# Side-chain substitutions in a minibinder against SnodProt1

The target is Protein SnodProt1: MQLTNLFYFAAALTSVSAATVSYDPGYGESGRALTAVACSDGKNGLITKYKWKTQGQIPKFPYIGGAQAVAGWNSPNCGTCWKLTYKGKSINVLAIDHTAAGFNISPAAMNALTNNQAVKLGRVDATATQVAISNCGLK

The starting minibinder is: DELERLVEEFVRRVRSAPEEELVELLNAIFYRRPTRRMVRRMRGYAERIARRLPRARGWRARISVRDGYFRVVIYDPDGEPVLRVVRAIQ

Modelled complex:
Amino acid sequence: MQLTNLFYFAAALTSVSAATVSYDPGYGESGRALTAVACSDGKNGLITKYKWKTQGQIPKFPYIGGAQAVAGWNSPNCGTCWKLTYKGKSINVLAIDHTAAGFNISPAAMNALTNNQAVKLGRVDATATQVAISNCGLK
Amino acid sequence: DELERLVEEFVRRVRSAPEEELVELLNAIFYRRPTRRMVRRMRGYAERIARRLPRARGWRARISVRDGYFRVVIYDPDGEPVLRVVRAIQ
Repeated sequence: MQLTNLFYFAAALTSVSAATVSYDPGYGESGRALTAVACSDGKNGLITKYKWKTQGQIPKFPYIGGAQAVAGWNSPNCGTCWKLTYKGKSINVLAIDHTAAGFNISPAAMNALTNNQAVKLGRVDATATQVAISNCGLK
Repeated sequence: DELERLVEEFVRRVRSAPEEELVELLNAIFYRRPTRRMVRRMRGYAERIARRLPRARGWRARISVRDGYFRVVIYDPDGEPVLRVVRAIQ
């Protein structure tokens, strides 16, 4: 009697989703206190986990923003890293805050994504994929 | 409307629901970017909720609208935050 071993390969779930991306000057302010964003204190907050006080202390600032996946204060999705792709150009942004739809990122990140067209475009449709936090400079 | 419905659900459930579910409701009610008009409504809802918190859970709320920010912070009986909302008013 042969015992057949079934090896279940747990495929890493990589979801690519369409996402609206807009920008907000607030995410470009290096001195803005993290108490002003959803991922502030609390068990899952960035102040708690990394001891940062301001946006400028984030390793890849200003590649930061609000994400729909962050439902509110102390979301389990605080500090997730997202690869945004628009017309073949990709950036990685750290989710530090809530936004109602898609992503809302710093002007510098939006310009990097759009080849310096953030102000002209205002809002674009991109793809979003969650990636390892090391892509956002975190350990 | 949606906000009133969520507040009524919170009030119905505040005594018995798990903390995690109450926090989800509170985020849904308050974690948004208010206009000046909406802030008045949200402050009213926060005050309505705050009145029930001590008897239901031993929780306390701090509510403020100043310096262009709407703020609601809810503390448990040990003084630890269960919710912190700080949103710029548009």

Every structure and binding outcome here comes from computation, and none is measured.

1. Does N27F/Y31V leave predicted binding unchanged? No, it drops sharply. In the starting binder, N27 in helix 2 rests against target G72, while the loop residue Y31 nestles among target A38, G72, W73 and H98 and hydrogen-bonds to the A38 backbone. The mutant cannot be placed reliably on the target. Added bulk at 27, the missing ring at 31, or both could be responsible, and the starting design remains the current lead.

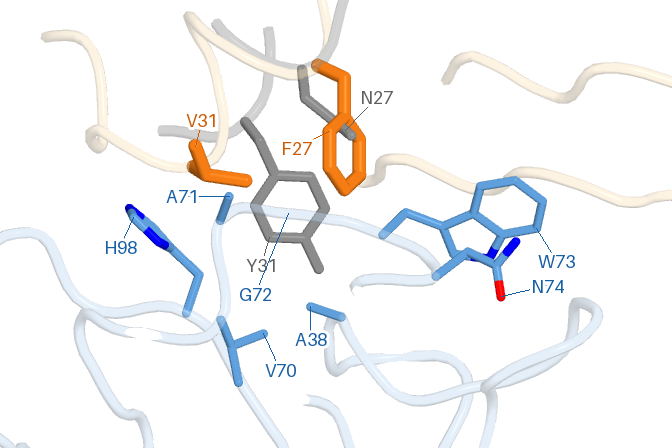
Binder N27F/Y31V is overlaid on the earlier pose near target A38, G72, W73 and H98, with old side chains gray, new ones orange and target residues blue. Throughout, dashed lines are the polar contacts of just the one model drawn; some don't hold up in repeat predictions, and the text doesn't count them.

2. Is modelled binding diminished in the N27Q/R84W mutant? Yes, greatly. Binder R84, on strand 3, lies against target D41 and W73 and forms a salt bridge with D41. Tryptophan cannot supply that positive charge, and glutamine lengthens the binder side chain beside target G72. No dependable binding arrangement emerges, and the effects of the two substitutions cannot be separated.

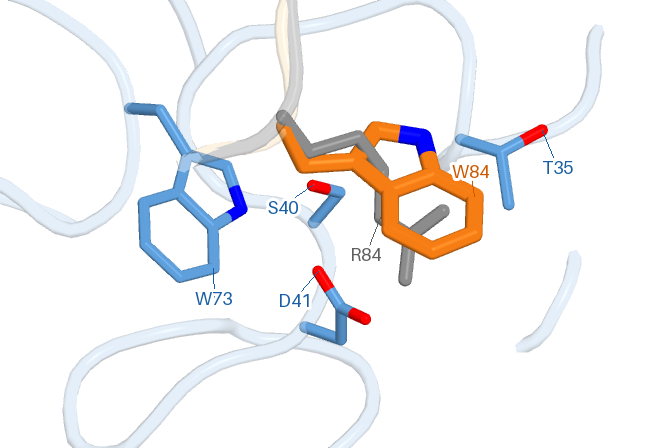
Binder R84W is overlaid on the earlier pose beside target T35, S40, D41 and W73.

3. If we swap in Y31I, is the binder expected to hold the target any differently? Yes, its predicted hold is far weaker, and its position becomes uncertain. Isoleucine is hydrophobic, but it has neither the flat ring that tyrosine fits among target A38, G72, W73 and H98 nor a hydroxyl for hydrogen bonding. Hydrophobicity alone seems insufficient at this loop position.

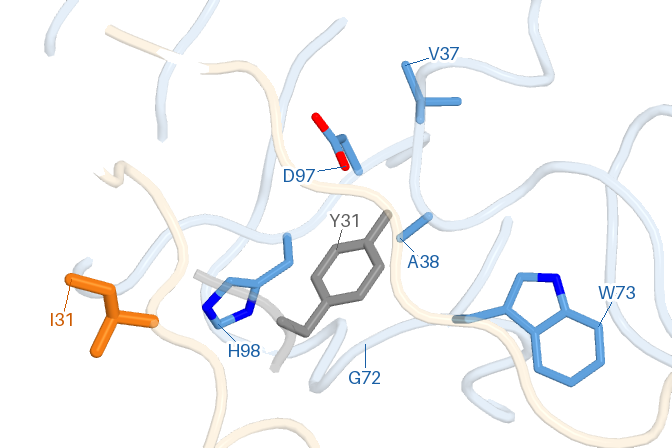
Binder Y31I is set on the earlier pose among target A38, G72, W73 and H98.

4. Does N27Y compromise predicted binding relative to the current lead? Yes, severely. The small amide of binder N27 sits against target G72, and with a tyrosine there the mutant has no convincing docked position. Glycine has no side chain and lets a partner come close to the backbone, so there may be too little room here for a ring.

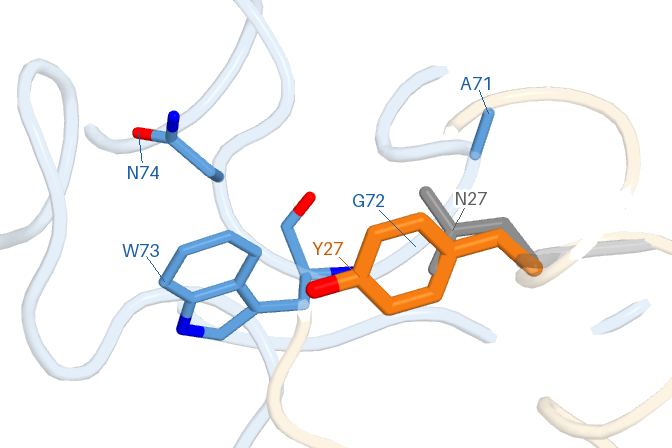
Binder N27Y is laid over the earlier pose next to target A71, G72, W73 and N74.

5. Which is predicted to bind more strongly, A28S/R87S or the current lead? The lead, by a wide margin. Binder A28 in helix 2 has no consistent contact with the target, whereas R87 on strand 3 forms a salt bridge with target D97. The mutant's placement is unresolved. Losing the charge pair is a plausible cause, but serine also favors helices less than alanine does, so either substitution could contribute.

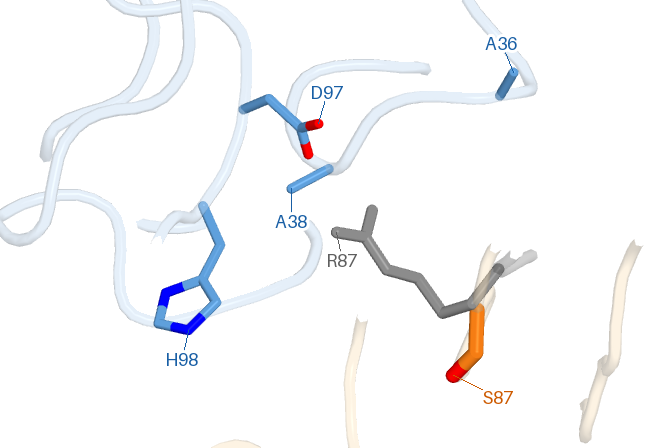
Binder R87S appears on the earlier pose with target A36, A38, D97 and H98.

6. Does P81V leave computed binding where it was? No, it goes up, and this mutant becomes the current lead. Binder position 81, in the loop just before strand 3, leans on target W73 as either proline or valine, so the contact alone does not explain the gain. Perhaps releasing proline's constraint on the backbone lets the neighboring residues settle better around the target's indole ring.

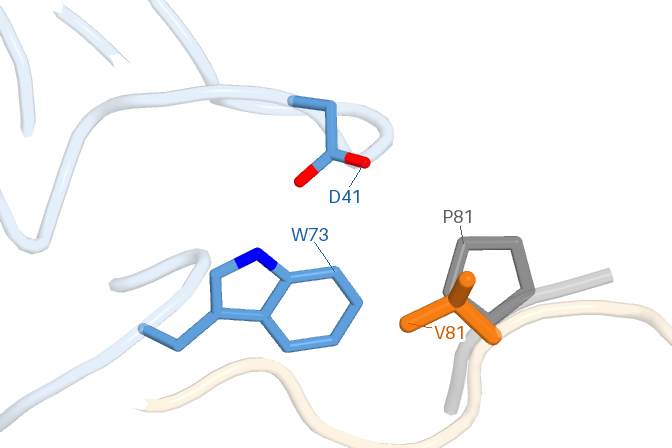
Binder P81V is shown with target D41 and W73.

7. Does the N27V mutant have diminished binding in the prediction? Yes, by a lot. In the current lead, binder N27 touches target G72 and also hydrogen-bonds to the backbone of target W73. Valine is similar in size but has no polar side-chain group, and the mutant finds no clear position on the target. This suggests that asparagine's polarity or shape matters as well as its compactness.

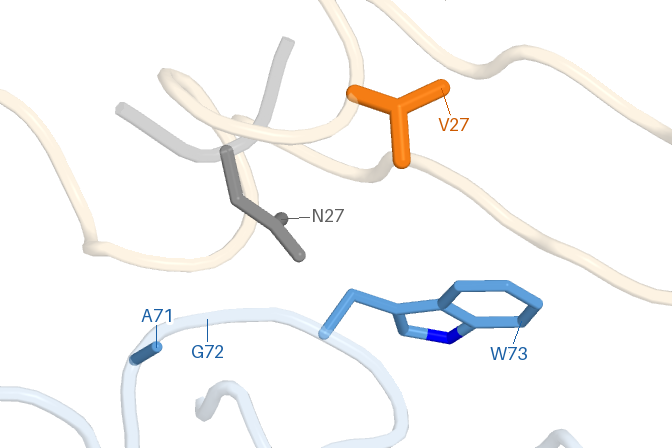
Binder N27V is superimposed on the earlier pose near target A71, G72 and W73.

8. With R84S swapped in, does the binder's modelled grip change? Yes, it loosens drastically, leaving no trustworthy picture of the complex. Binder R84 offers a long side chain to lie against target W73 and a positive tip to pair with target D41. Serine is short and neutral, so it probably does neither job.

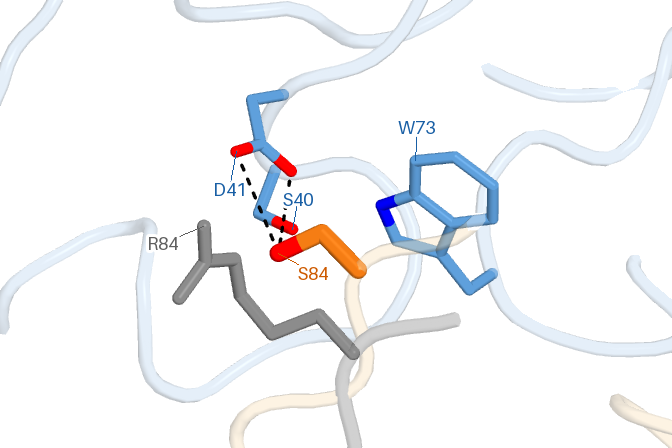
Binder R84S is shown beside target S40, D41 and W73.

9. Is Y31W expected to compromise binding compared with the current lead? Yes, predicted binding is weaker. Binder W31 still meets target A38, G72, W73 and H98, but the hydrogen bond that the lead's Y31 backbone makes to target H98 is gone. Elsewhere, binder V86 loses its packing against target A36, and binder R87 its salt bridge with target D97. The larger ring seems to fit only at a cost to the contacts of strand 3.

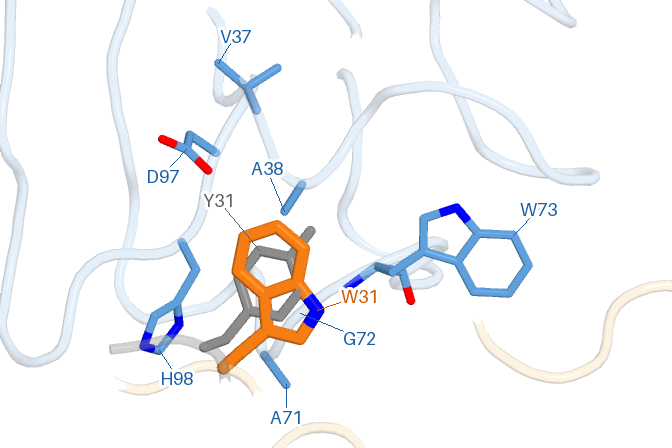
Binder Y31W is drawn among target A38, G72, W73, D97 and H98.

10. Between R84V and the current lead, which has the stronger computed binding? The lead, by far. Valine generally suits a strand, but it cannot replace the salt bridge from binder R84 to target D41, and it has less reach toward target W73. The mutant lacks a reliable docking arrangement, suggesting that a good strand former is not enough here.

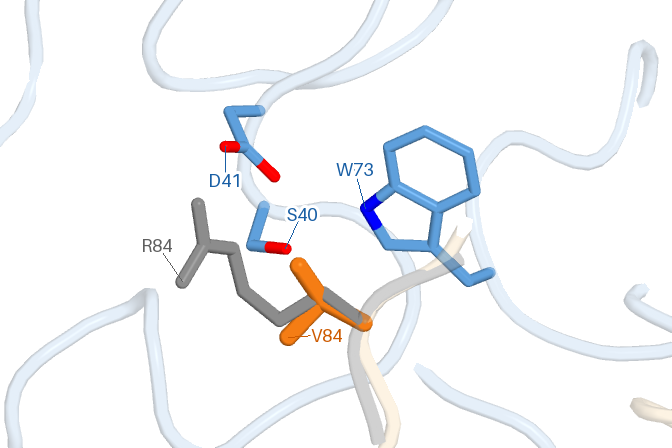
Binder R84V is placed on the earlier pose by target S40, D41 and W73.

11. Does predicted binding stay the same with Y31H/V86L? No, it falls steeply, and the binder's position is left in doubt. Histidine puts a smaller, more polar ring where binder Y31 meets target A38, G72, W73 and H98. Leucine extends the strand 3 side chain that, as binder V86, fits against T35 and A36 in a target helix. Either change could spoil the fit.

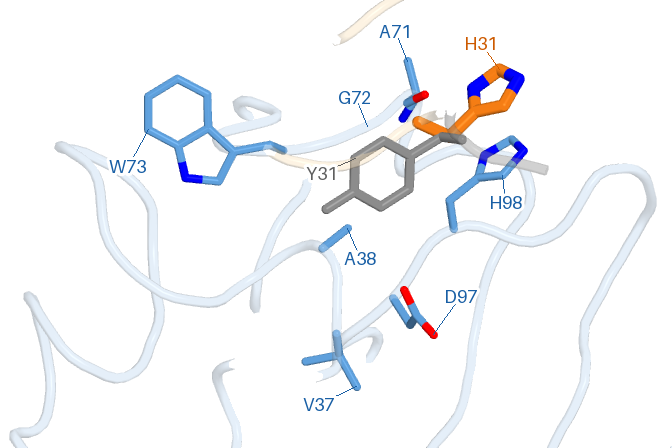
Binder Y31H is shown near target A38, G72, W73 and H98.

12. Is computed binding diminished for R33Y/V86I? Yes, heavily. The binder's loop residue R33 only grazes target D24 and N104, whereas Y33 hydrogen-bonds to the target's H98 backbone and to target T99, against which it also packs. Meanwhile, binder I86 just brushes target T35 and A36, where valine sits snugly. The loosened strand contact may outweigh the gains, or the tyrosine may pull the binder out of position. New hydrogen bonds do not guarantee a better design.

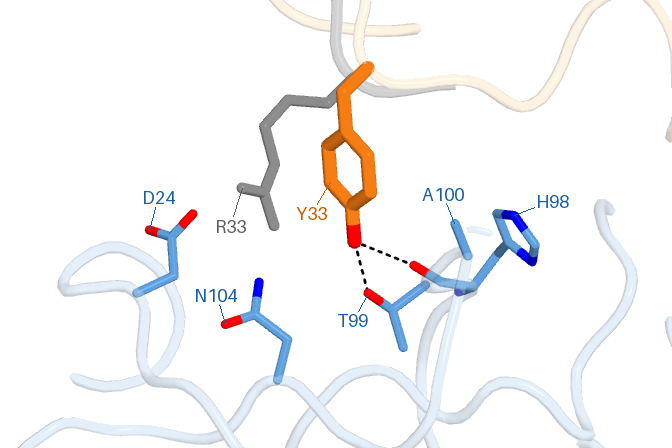
Binder R33Y is drawn with target D24, H98, T99 and N104.

13. If R84F goes in, does the predicted hold on the target change? Yes, it is much weaker. Phenylalanine could in principle stack with target W73, but it leaves target D41 without the positive partner that binder R84 provides. No well-defined complex results, so an aromatic ring appears to be a poor trade for arginine.

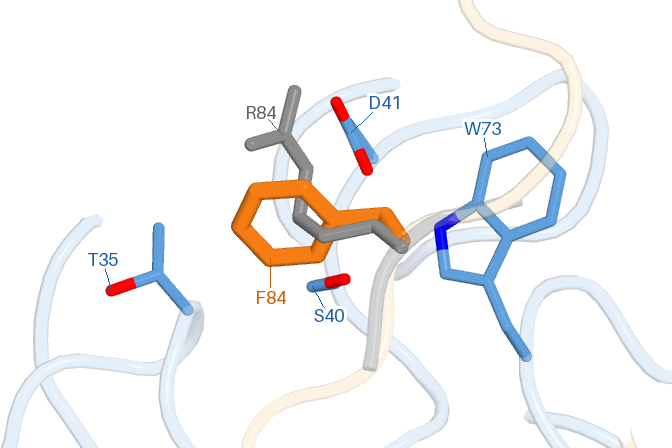
Binder R84F is overlaid on the earlier pose near target T35, S40, D41 and W73.

14. Does L83R/R84K compromise modelled binding against the current lead? Yes, badly, and the mutant has no settled placement. Binder L83 on strand 3 makes only glancing contact with target W73, and arginine puts a charge at that hydrophobic position. Lysine at 84 keeps the charge that suits target D41 but lacks arginine's flat, hydrogen-bonding guanidinium group. Since the substitutions come together, we cannot tell whether lysine alone would be tolerated.

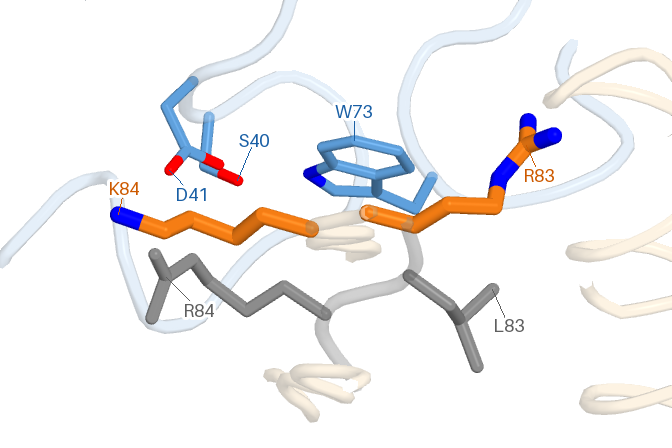
Binder L83R/R84K is set on the earlier pose beside target S40, D41 and W73.

15. Set V82F against the current lead: which is expected to bind more strongly? The lead is far ahead in the prediction. Binder V82 on strand 3 hardly reaches target W73, yet with phenylalanine there the binder cannot be docked with confidence. So slight a contact does not explain the loss. The larger ring may disturb the binder's own packing.

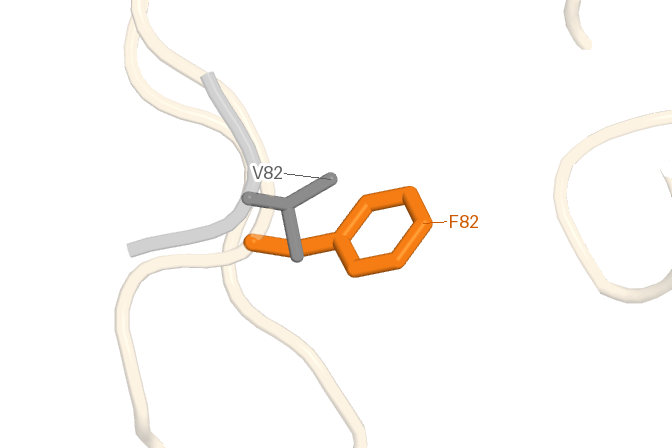
Binder V82F is laid over the earlier pose, with no target residue close enough to draw.

16. Does R33A/L83I leave modelled binding unaltered? No, it rises, and both substitutions pass into the current lead. Alanine gives up binder R33's faint contact with target D24 and N104, while binder I83 packs against target W73, which leucine only skims. Isoleucine's branched shape suits a strand and may present a better surface to the indole, though trimming the loop arginine could also help.

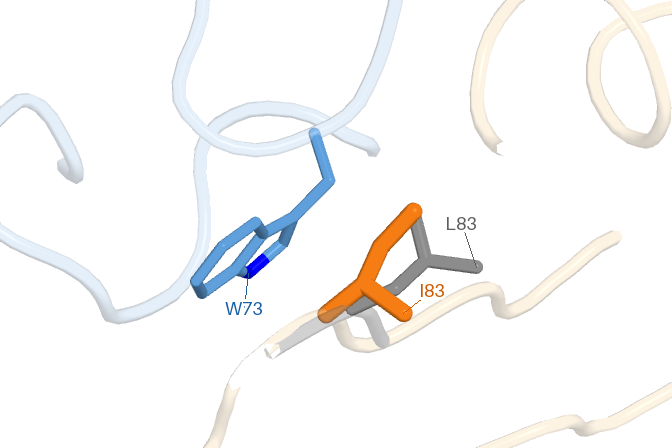
Binder L83I is shown next to target W73.

17. Is binding predicted to be diminished in V86M/R87N? Yes, very much so. In the current lead, binder V86 rests on target T35 and A36, while binder R87 only brushes target H98 and no longer shows its salt bridge to target D97. The mutant yields no credible bound arrangement. A long, flexible methionine may fit the target helix poorly, and asparagine removes a positive charge, but neither effect is isolated.

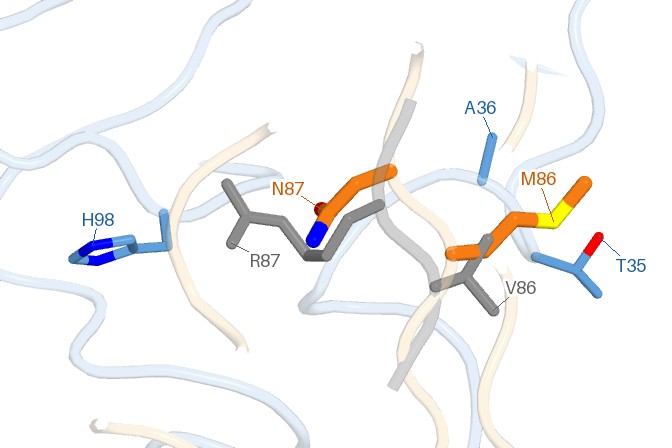
Binder V86M/R87N is drawn with target T35, A36 and H98.

18. Does G44R/I83Y compromise computed binding relative to the current lead? No, it improves it, and the mutant takes over as lead. Binder position 44, in helix 3, has no persistent target contact before or after. Binder Y83 lies against target W73 as isoleucine does, and V23 in the binder's helix 2 now meets that tryptophan while V81 loses its packing there. Tyrosine may reshape the cradle around the indole, and replacing glycine may steady helix 3, so the credit cannot be assigned to just one.

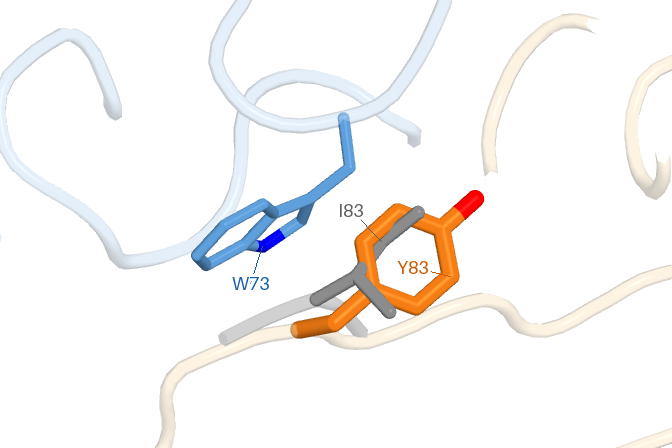
Binder I83Y is shown beside target W73.

19. Does P54R cost any predicted binding compared with the current lead? No, it brings a gain and is carried forward. Neither proline nor arginine at this helix 3 position keeps contact with the target. Elsewhere, however, binder N27 gains packing against target A71, and binder R87 recovers its salt bridge with target D97. The effect looks indirect, perhaps because removing proline lets the helix and the surrounding fold adjust.

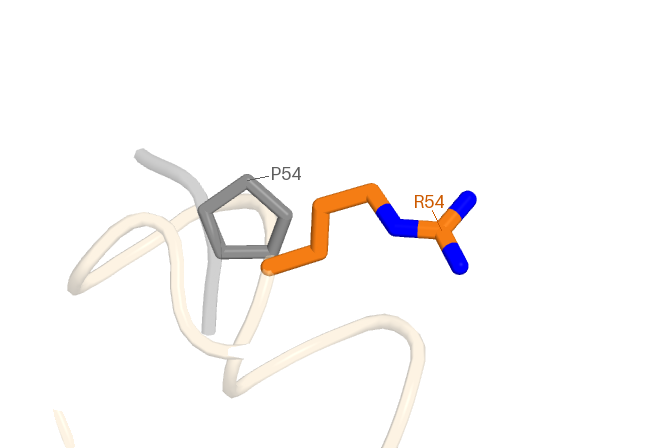
Binder P54R is shown with no target residue near enough to draw.

The best design overall is mutant 19, which carries R33A/G44R/P54R/P81V/L83Y relative to the start and is predicted to bind far better, with a confidently modelled interface. Its sequence is: DELERLVEEFVRRVRSAPEEELVELLNAIFYRAPTRRMVRRMRRYAERIARRLRRARGWRARISVRDGYFRVVIYDPDGEVVYRVVRAIQ

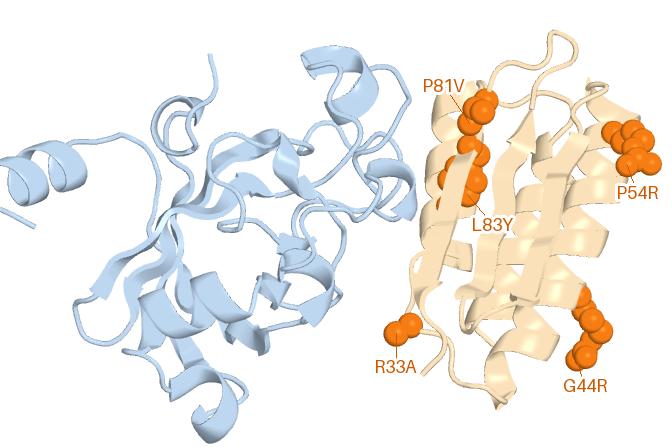
The whole final complex is shown with the target pale blue, the binder pale orange and the side chains that differ from the start as orange spheres.

The predictions favor a binder that surrounds target W73 and pairs arginines with the target's D41 and D97. Binder V23, Y31, Y83 and R84 all lie against that tryptophan. At binder position 27 the preference is for asparagine, compact enough to sit against target A71 and G72 and able to hydrogen-bond to the W73 backbone. At 31 it is for tyrosine, which also meets target A38, G72 and H98. Tryptophan there lowers predicted binding, and isoleucine lowers it much more.

Along the binder's strand 3, the favored designs have isoleucine or tyrosine at 83 against target W73, and arginine at 84 for the salt bridge to target D41. They also keep valine at 86 against target A36 and arginine at 87 for target D97, although the evidence for those two positions rests on paired substitutions. At the edge of the interface and beyond, the predictions prefer valine at binder position 81 and arginine at 54 over proline.

The binder changes they argue against are a ring or a valine at 27, a neutral side chain at 84, and phenylalanine at 82. They also suggest caution about adding loop contacts or bulk if strand 3 loses its fit against the target in return.